# Interface mutations in a minibinder against a Chitinophaga DUF4890 protein

The binder covers a mostly helical surface of a DUF4890 domain-containing protein from Chitinophaga, where leucines and phenylalanines lie among lysines and arginines.

Target sequence: MKKIMTIIALMTMAACSYGQSEPKEDLQEKMLEYREKLNLTEEQSEKVDSINAGYLDELSKLKASEESKLAKFRRFKDIQAKKDKQMKEVLDKEQYKQYQAMQAEMKSELKKKRKSQ

Starting minibinder, 68 residues: SIKEFLEELLEMLKEDPNAEPLIKAVEAALNTPDKEKAIDIAIDVLEAYDGNGSGYEYAEFFEDELLD

Backbone model:
Amino acid sequence: MKKIMTIIALMTMAACSYGQSEPKEDLQEKMLEYREKLNLTEEQSEKVDSINAGYLDELSKLKASEESKLAKFRRFKDIQAKKDKQMKEVLDKEQYKQYQAMQAEMKSELKKKRKSQ
Amino acid sequence: SIKEFLEELLEMLKEDPNAEPLIKAVEAALNTPDKEKAIDIAIDVLEAYDGNGSGYEYAEFFEDELLD
């Protein structure tokens, strides 16, 4: 039935409990913030939380893999494309446009962070 | 290691006749003793070659491995 809020809460608690580095914790907090801004229905919330949990699981497995750094980058892009496709299937047209804008904003902020350091 | 990553990038870039400026950037990064600066160059090269902002997200998620 409905495990979506529990899944997100568990992931947030696990990140805090492990004392994960600032970049990882910042990105997870941003994902939760952006999720709240989408004004999801209860049905959409369940599906979006499942998509985000799968995304984080795939990233965790990729991080643990023994592939080269370039191969990991290519797989990282594939995992992101899969997430975007799954979101497109769940979100309505206006929500998906907002999702895309927030993804672009996060990418721009990360670029600025690297360039200003 | 960052050297292995940069060498991997060179191998990829050598197959593209339009990538000569990026090859020069990677060669400069190989001579850069500062690992964080070398990583920044590598990410800039990835973005210029095959990015869309994903390189900066990749760097955030995998920075520990890039510094190794």

All structures and outcomes described here are computed, and none comes from measurement. Each step mutates the parent sequence, meaning the best design so far, and is compared with it.

## Step 1: F5M/E8A/Y58F

For the F5M/E8A/Y58F variant, the predicted strength of binding shrinks sharply. In binder helix 1, M5 loses contact with target L70, and A8 gives up hydrogen bonds to target S68 and the L70 backbone. In helix 4, F58 keeps its packing but lacks the hydroxyl that bonded to the target K69 backbone. No single loss is isolated.

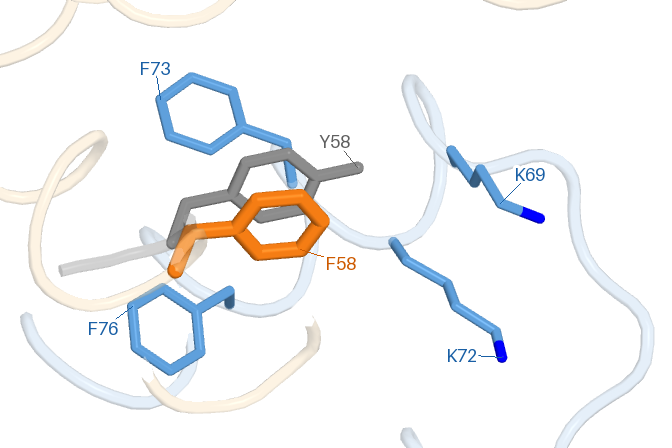
Y58F, with the old side chain gray, the new one orange, and target K69, K72, F73 and F76 blue. In every panel, a dashed line is a polar contact in that particular model; the text follows the consensus of the predictions, so the two can differ.

## Step 2: Y58D/L66Q

Here Y58D/L66Q greatly lowers predicted binding. In the parent, binder Y58 lies against target K72, F73 and F76, and binder L66 against target K69. The variant cannot be placed reliably, but burying a short, charged aspartate beside two phenylalanines is probably costly.

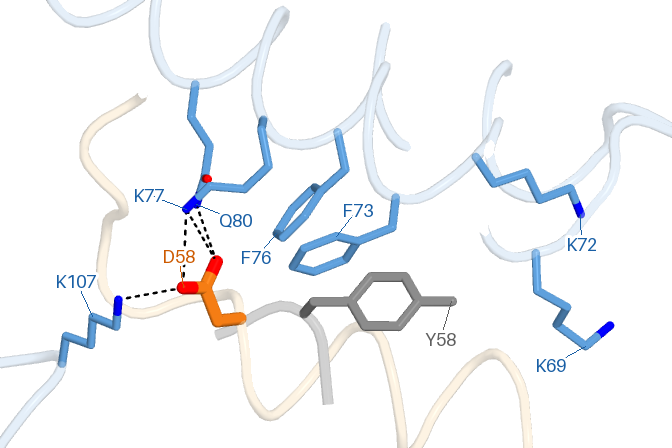
Y58D with target K69, K72, F73 and F76.

## Step 3: D40E/E60W

Modelled affinity after D40E/E60W is about unchanged, and the parent sequence stays. E40 in binder helix 3 preserves the salt bridge to target R114. W60 still touches target L27 and L110, trades P23 for K24, and loses the salt bridge to K113. Packing by the large ring may offset the lost charge pair.

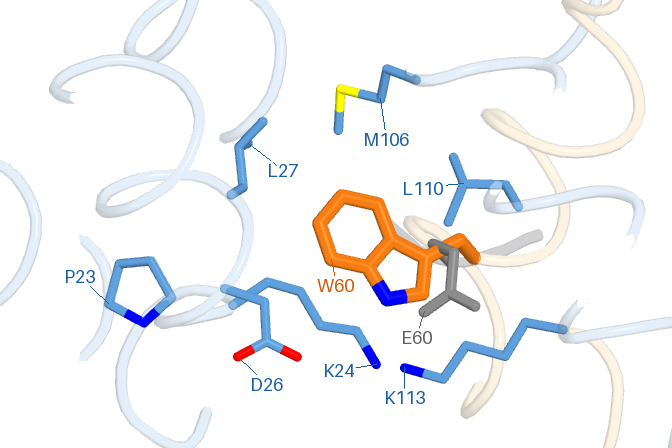
E60W with target K24, L27, L110 and K113.

## Step 4: E8I/M12A/E65Q

If E8I/M12A/E65Q goes ahead, the parent sequence is expected to remain by far the better binder. Binder E8 and M12 originally meet the target around L70, while binder E65 pairs with target K72. No dependable binding geometry emerges, so lost hydrogen bonding, packing and charge pairing are only plausible causes.

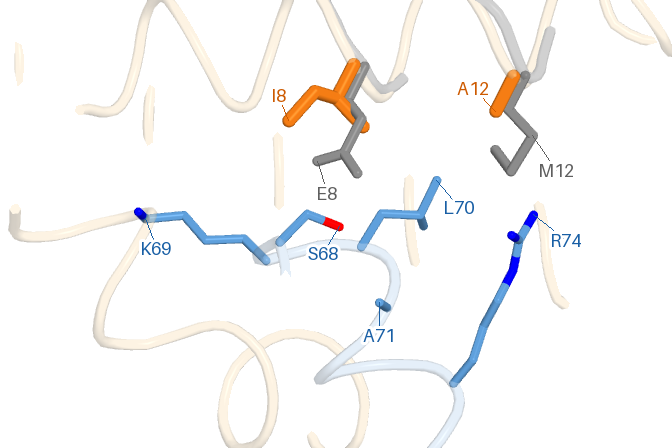
E8I/M12A laid onto the parent's pose, with target S68, K69 and L70.

## Step 5: Y56K/E57L

Given Y56K/E57L, the model expects greatly diminished binding. In the parent's helix 4, Y56 covers target L110, K111 and R114, and E57 hydrogen-bonds to target Q80. The variant's placement is uncertain. Losing the ring and making the binder more positive may both be unfavorable on this basic surface.

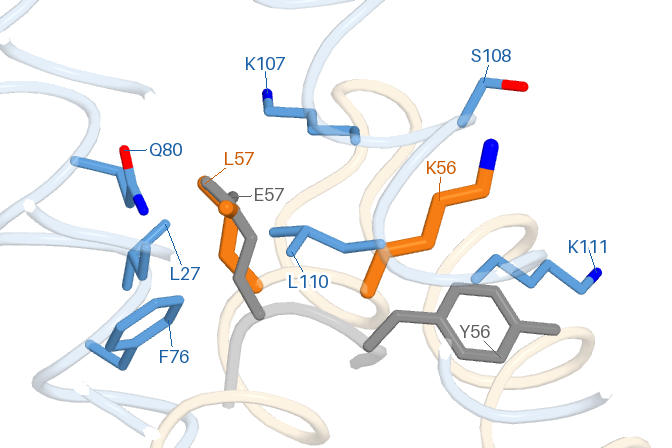
Y56K/E57L with target F76, Q80, K107, L110 and K111.

## Step 6: F61M/L66A

When F61M/L66A enters the binder, predicted affinity falls. M61 keeps target F76, exchanges L59 for L27, and loses a backbone hydrogen bond to K63. A66 makes a backbone hydrogen bond to target K69 in place of the leucine's packing. Reduced nonpolar contact at the end of helix 4 may contribute.

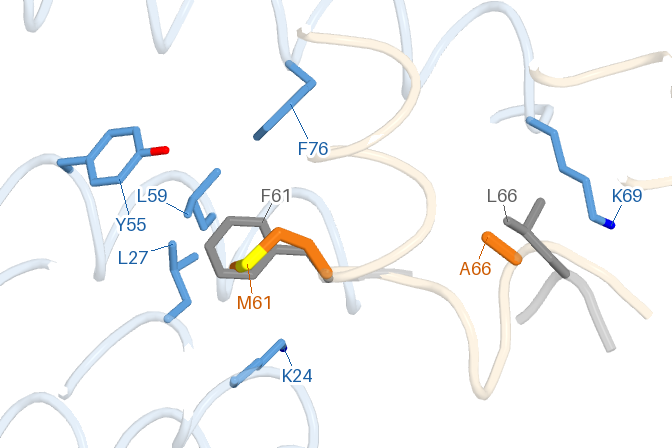
F61M/L66A with target L27, L59, K69 and F76.

## Step 7: E8A/M12K/Y58F

For the E8A/M12K/Y58F variant, computed binding strength shrinks markedly. As in step 1, binder positions 8 and 58 lose their hydrogen bonds. K12 still touches target L70 but brings a positive charge near R74. All variants that replace binder E8 fare badly, suggesting that its bonds matter, although it never changes alone.

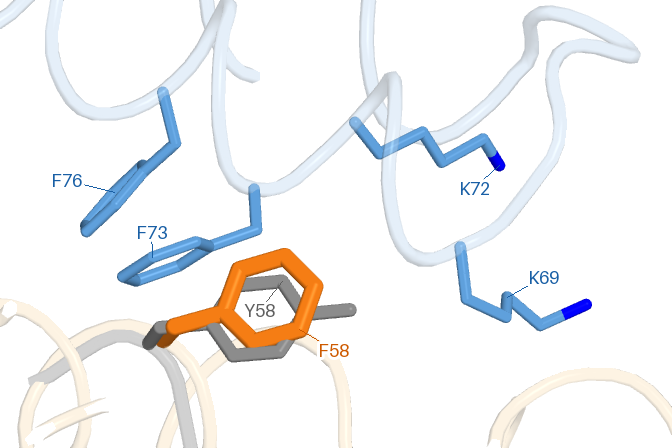
Y58F with target K69, K72, F73 and F76.

## Step 8: L9I/S54D/E65D

Here L9I/S54D/E65D keeps predicted binding roughly steady, and it is not carried forward. Binder position 9 only grazes target L70 either way. D54 gains a salt bridge to target K107 but loses the serine's contact with K77 and hydrogen bond to Q80. D65 pairs with target K69 as well as K72. Gains and losses may cancel.

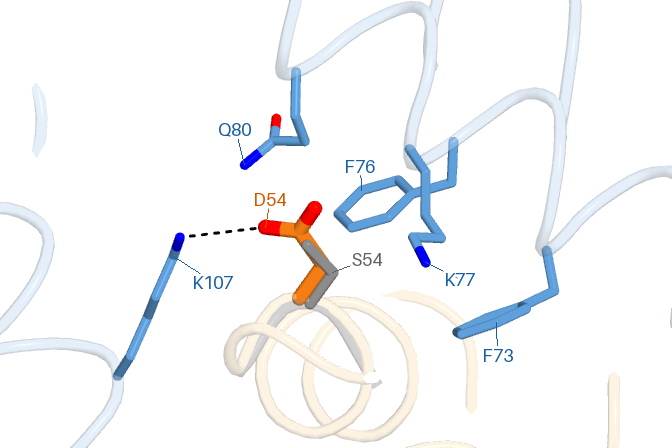
S54D with target F76, K77, Q80 and K107.

## Step 9: F61L/E65D

Predicted affinity after F61L/E65D is improved, and this variant becomes the parent sequence. L61 shifts from target L59 to L27, retaining F76 and the backbone hydrogen bond to K63. D65 keeps the salt bridge to target K72 and adds packing, a salt bridge and a backbone hydrogen bond with K69. The shorter acid seems to suit this lysine pair, but neither mutation is tested alone.

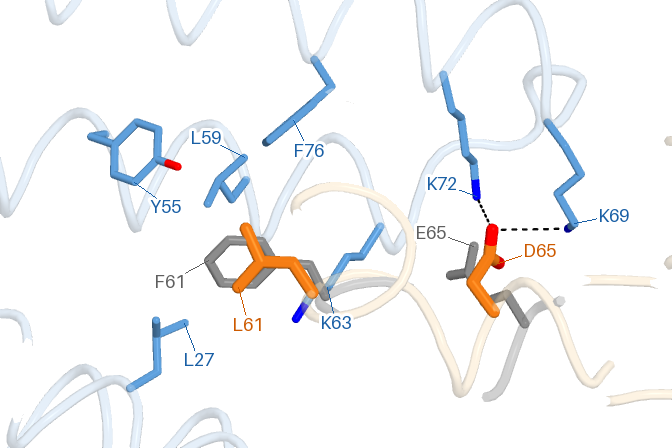
F61L/E65D with target L27, K63, K69, K72 and F76.

## Step 10: D44E/Y58F/E60Y

If D44E/Y58F/E60Y goes ahead, the parent sequence is predicted to be outperformed, so all three mutations are carried forward. E44 loses the salt bridge to target K115. F58 keeps its packing without the bond to target K69, and Y60 rests on target K24 and L110, giving up the K113 salt bridge. Binder E36 and I39 newly engage target R114. These contacts and the added ring may outweigh the polar losses.

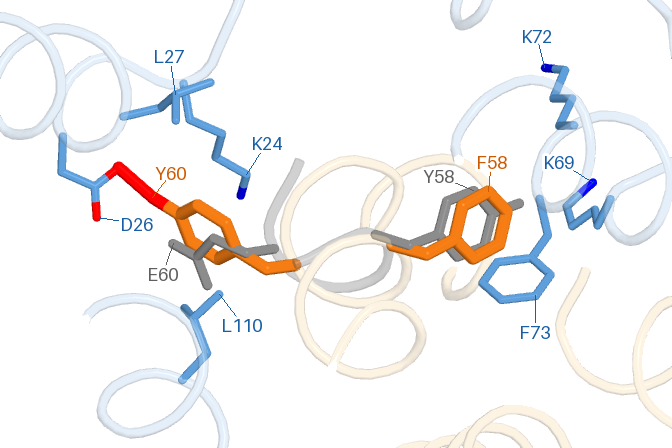
Y58F/E60Y with target K24, K69, K72, F73 and L110.

## Step 11: I39L/D40N/E57F

Given I39L/D40N/E57F, the model expects essentially unaltered binding, and the parent is retained. Binder L39 still touches target R114, while N40 reduces a salt bridge with that arginine to a hydrogen bond. F57 keeps target F76 and K107 and also reaches L27, Q80, M106 and L110. Wider packing may balance the weaker charge pairing.

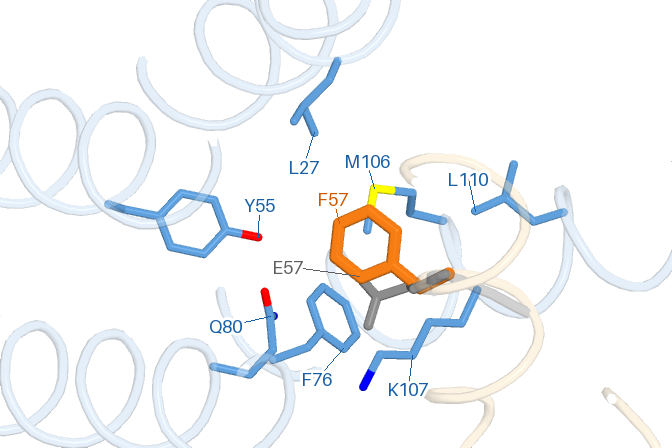
E57F with target L27, F76, M106 and L110.

## Step 12: D40N/S54N

With D40N/S54N in the binder, modelled affinity falls. N54 touches target F73 and K77 just as the serine does. N40 only hydrogen-bonds to target R114, and binder E36 and I39 let go of that residue. A looser hold on the arginine is a plausible cause.

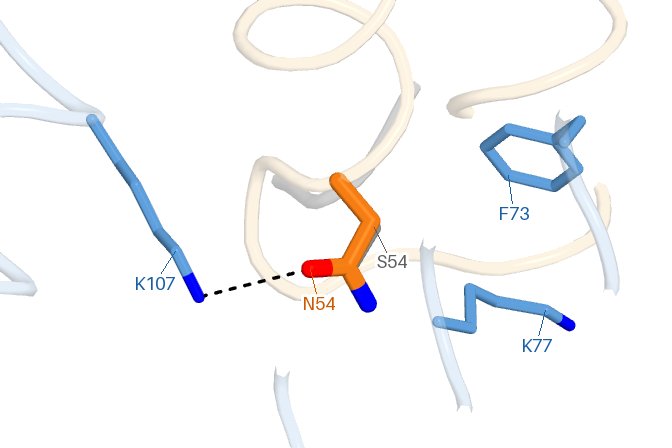
S54N with target F73, K77 and K107.

## Step 13: I23V/D40N/E57F

For the I23V/D40N/E57F variant, the expected strength of binding shrinks. Binder F57 again packs broadly, and N40 again forfeits the salt bridge to target R114. Position 23, in binder helix 2, has no lasting target contact. The contacts do not clearly explain the difference from step 11.

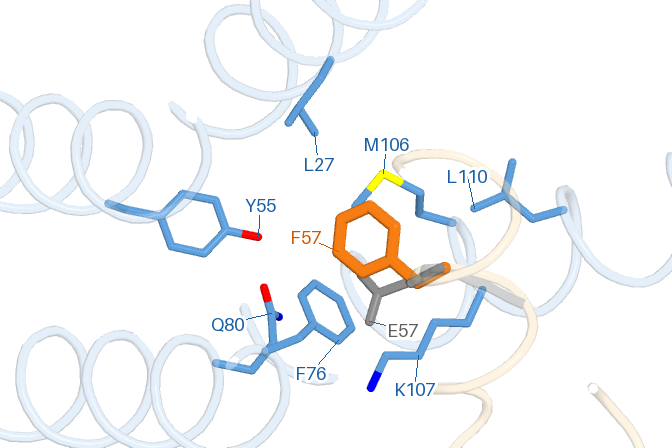
E57F with target L27, F76, Q80, M106 and L110.

## Step 14: T32E/D40N/S54N

Here T32E/D40N/S54N lowers computed binding. Binder loop position 32 makes no stable contact with the target before or after. The changes around target R114 repeat those of step 12, and an acid added elsewhere apparently cannot make up for them.

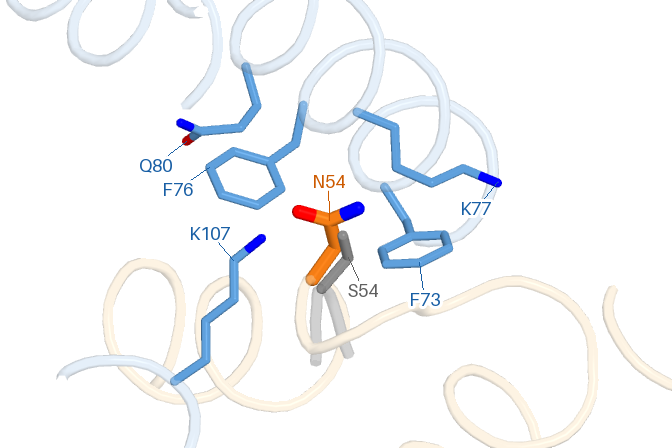
S54N with target F73, F76, K77, Q80 and K107.

## Step 15: S1Y/E57D/F62V

Predicted affinity after S1Y/E57D/F62V is strongly reduced. Binder Y1 finds no stable partner, while D57 gains a hydrogen bond to target Q80 and a salt bridge to K107. V62 loses all of the phenylalanine's packing against target L62, K63 and K72. Valine is probably too short to reach this patch.

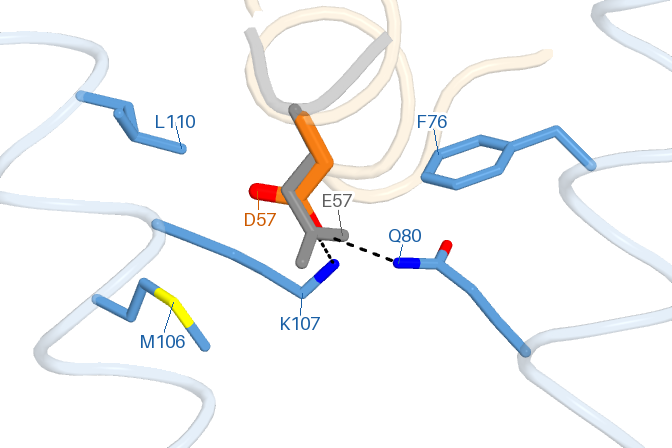
E57D with target F76, Q80 and K107.

## Step 16: S54N/E57F

If S54N/E57F goes ahead, the parent sequence is predicted to remain the better binder. N54 adds a hydrogen bond to target K107, and F57 spreads over the neighboring nonpolar residues. Binder E36 and I39, however, release target R114, as in every S54N variant, which may outweigh the local gains.

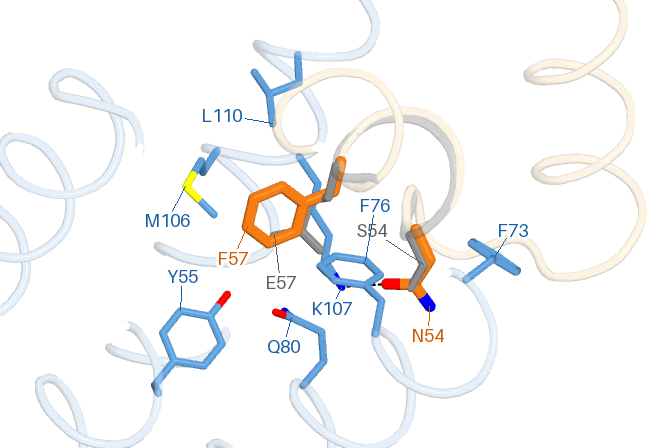
S54N/E57F with target F73, F76, M106, K107 and L110.

## Step 17: A25M/I39L/E57F

Given A25M/I39L/E57F, the model expects little change in binding, and the parent stays. M25 in binder helix 2 makes no lasting target contact, and L39 keeps target R114. F57 brings no clear gain even with binder D40 intact, so its extra contacts may be worth little.

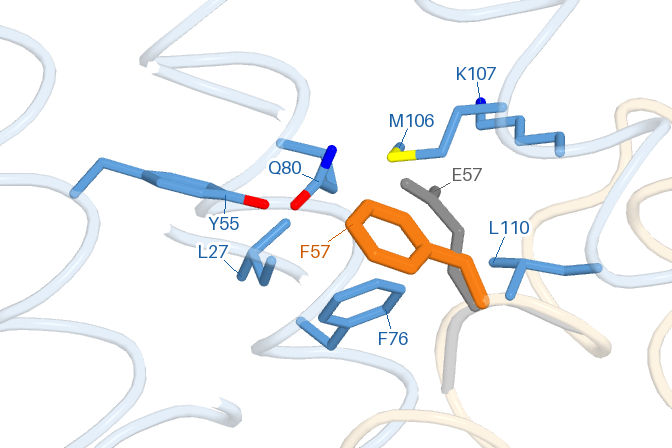
E57F with target L27, F76, Q80, M106 and L110.

## Step 18: F5W/L46V/Y56N

When F5W/L46V/Y56N is put into the binder, predicted affinity falls steeply. W5 trades target L70 for F73, which binder V46 still touches. N56 keeps only target K111, losing L110 and R114. Together with step 5, this suggests that the tyrosine ring matters, although neither step isolates it.

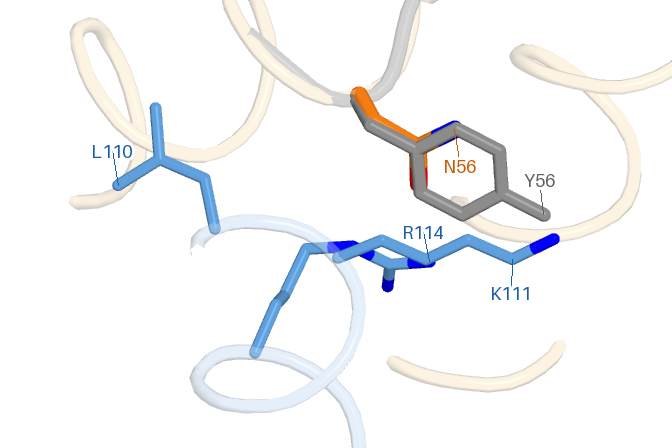
Y56N with target L110, K111 and R114.

## The final design: D44E/Y58F/E60Y/F61L/E65D

The best design combines the mutations of steps 9 and 10. It is predicted to bind far better than the starting sequence, and its interface is modelled with confidence.

Final sequence: SIKEFLEELLEMLKEDPNAEPLIKAVEAALNTPDKEKAIDIAIEVLEAYDGNGSGYEFAYLFEDDLLD

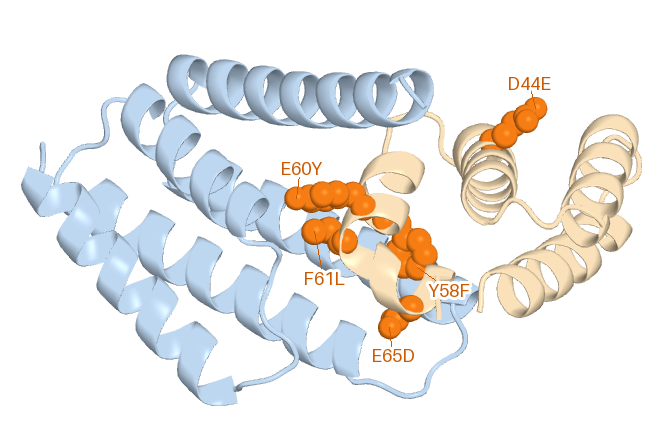
The final complex, with the target pale blue, the binder pale orange, and side chains that differ from the start as orange spheres.

## What the target wants from a binder

The predictions favor large nonpolar side chains along binder helix 4. Y56 covers target L110, K111 and R114, an aromatic ring at 58 meets target F73 and F76, and F62 lies on target L62, K63 and K72. Tyrosine at 60 and leucine at 61 belong to the favored combinations. In binder helix 1, F5 and M12 flank target L70 while E8 supplies hydrogen bonds.

Around this core, the predictions favor acids that meet particular basic residues: binder E36 and D40 with target R114, binder D50 with target K77, binder E63 with target K24, and binder D65 with target K72.

They disfavor combinations that remove the rings at binder positions 56, 58 or 62, replace E8, introduce lysine near the target's positive charges, or put asparagine at 54. More contacts alone, as with phenylalanine at 57, do not ensure better predicted binding. Because every step changes several residues, these preferences for single positions remain inferences.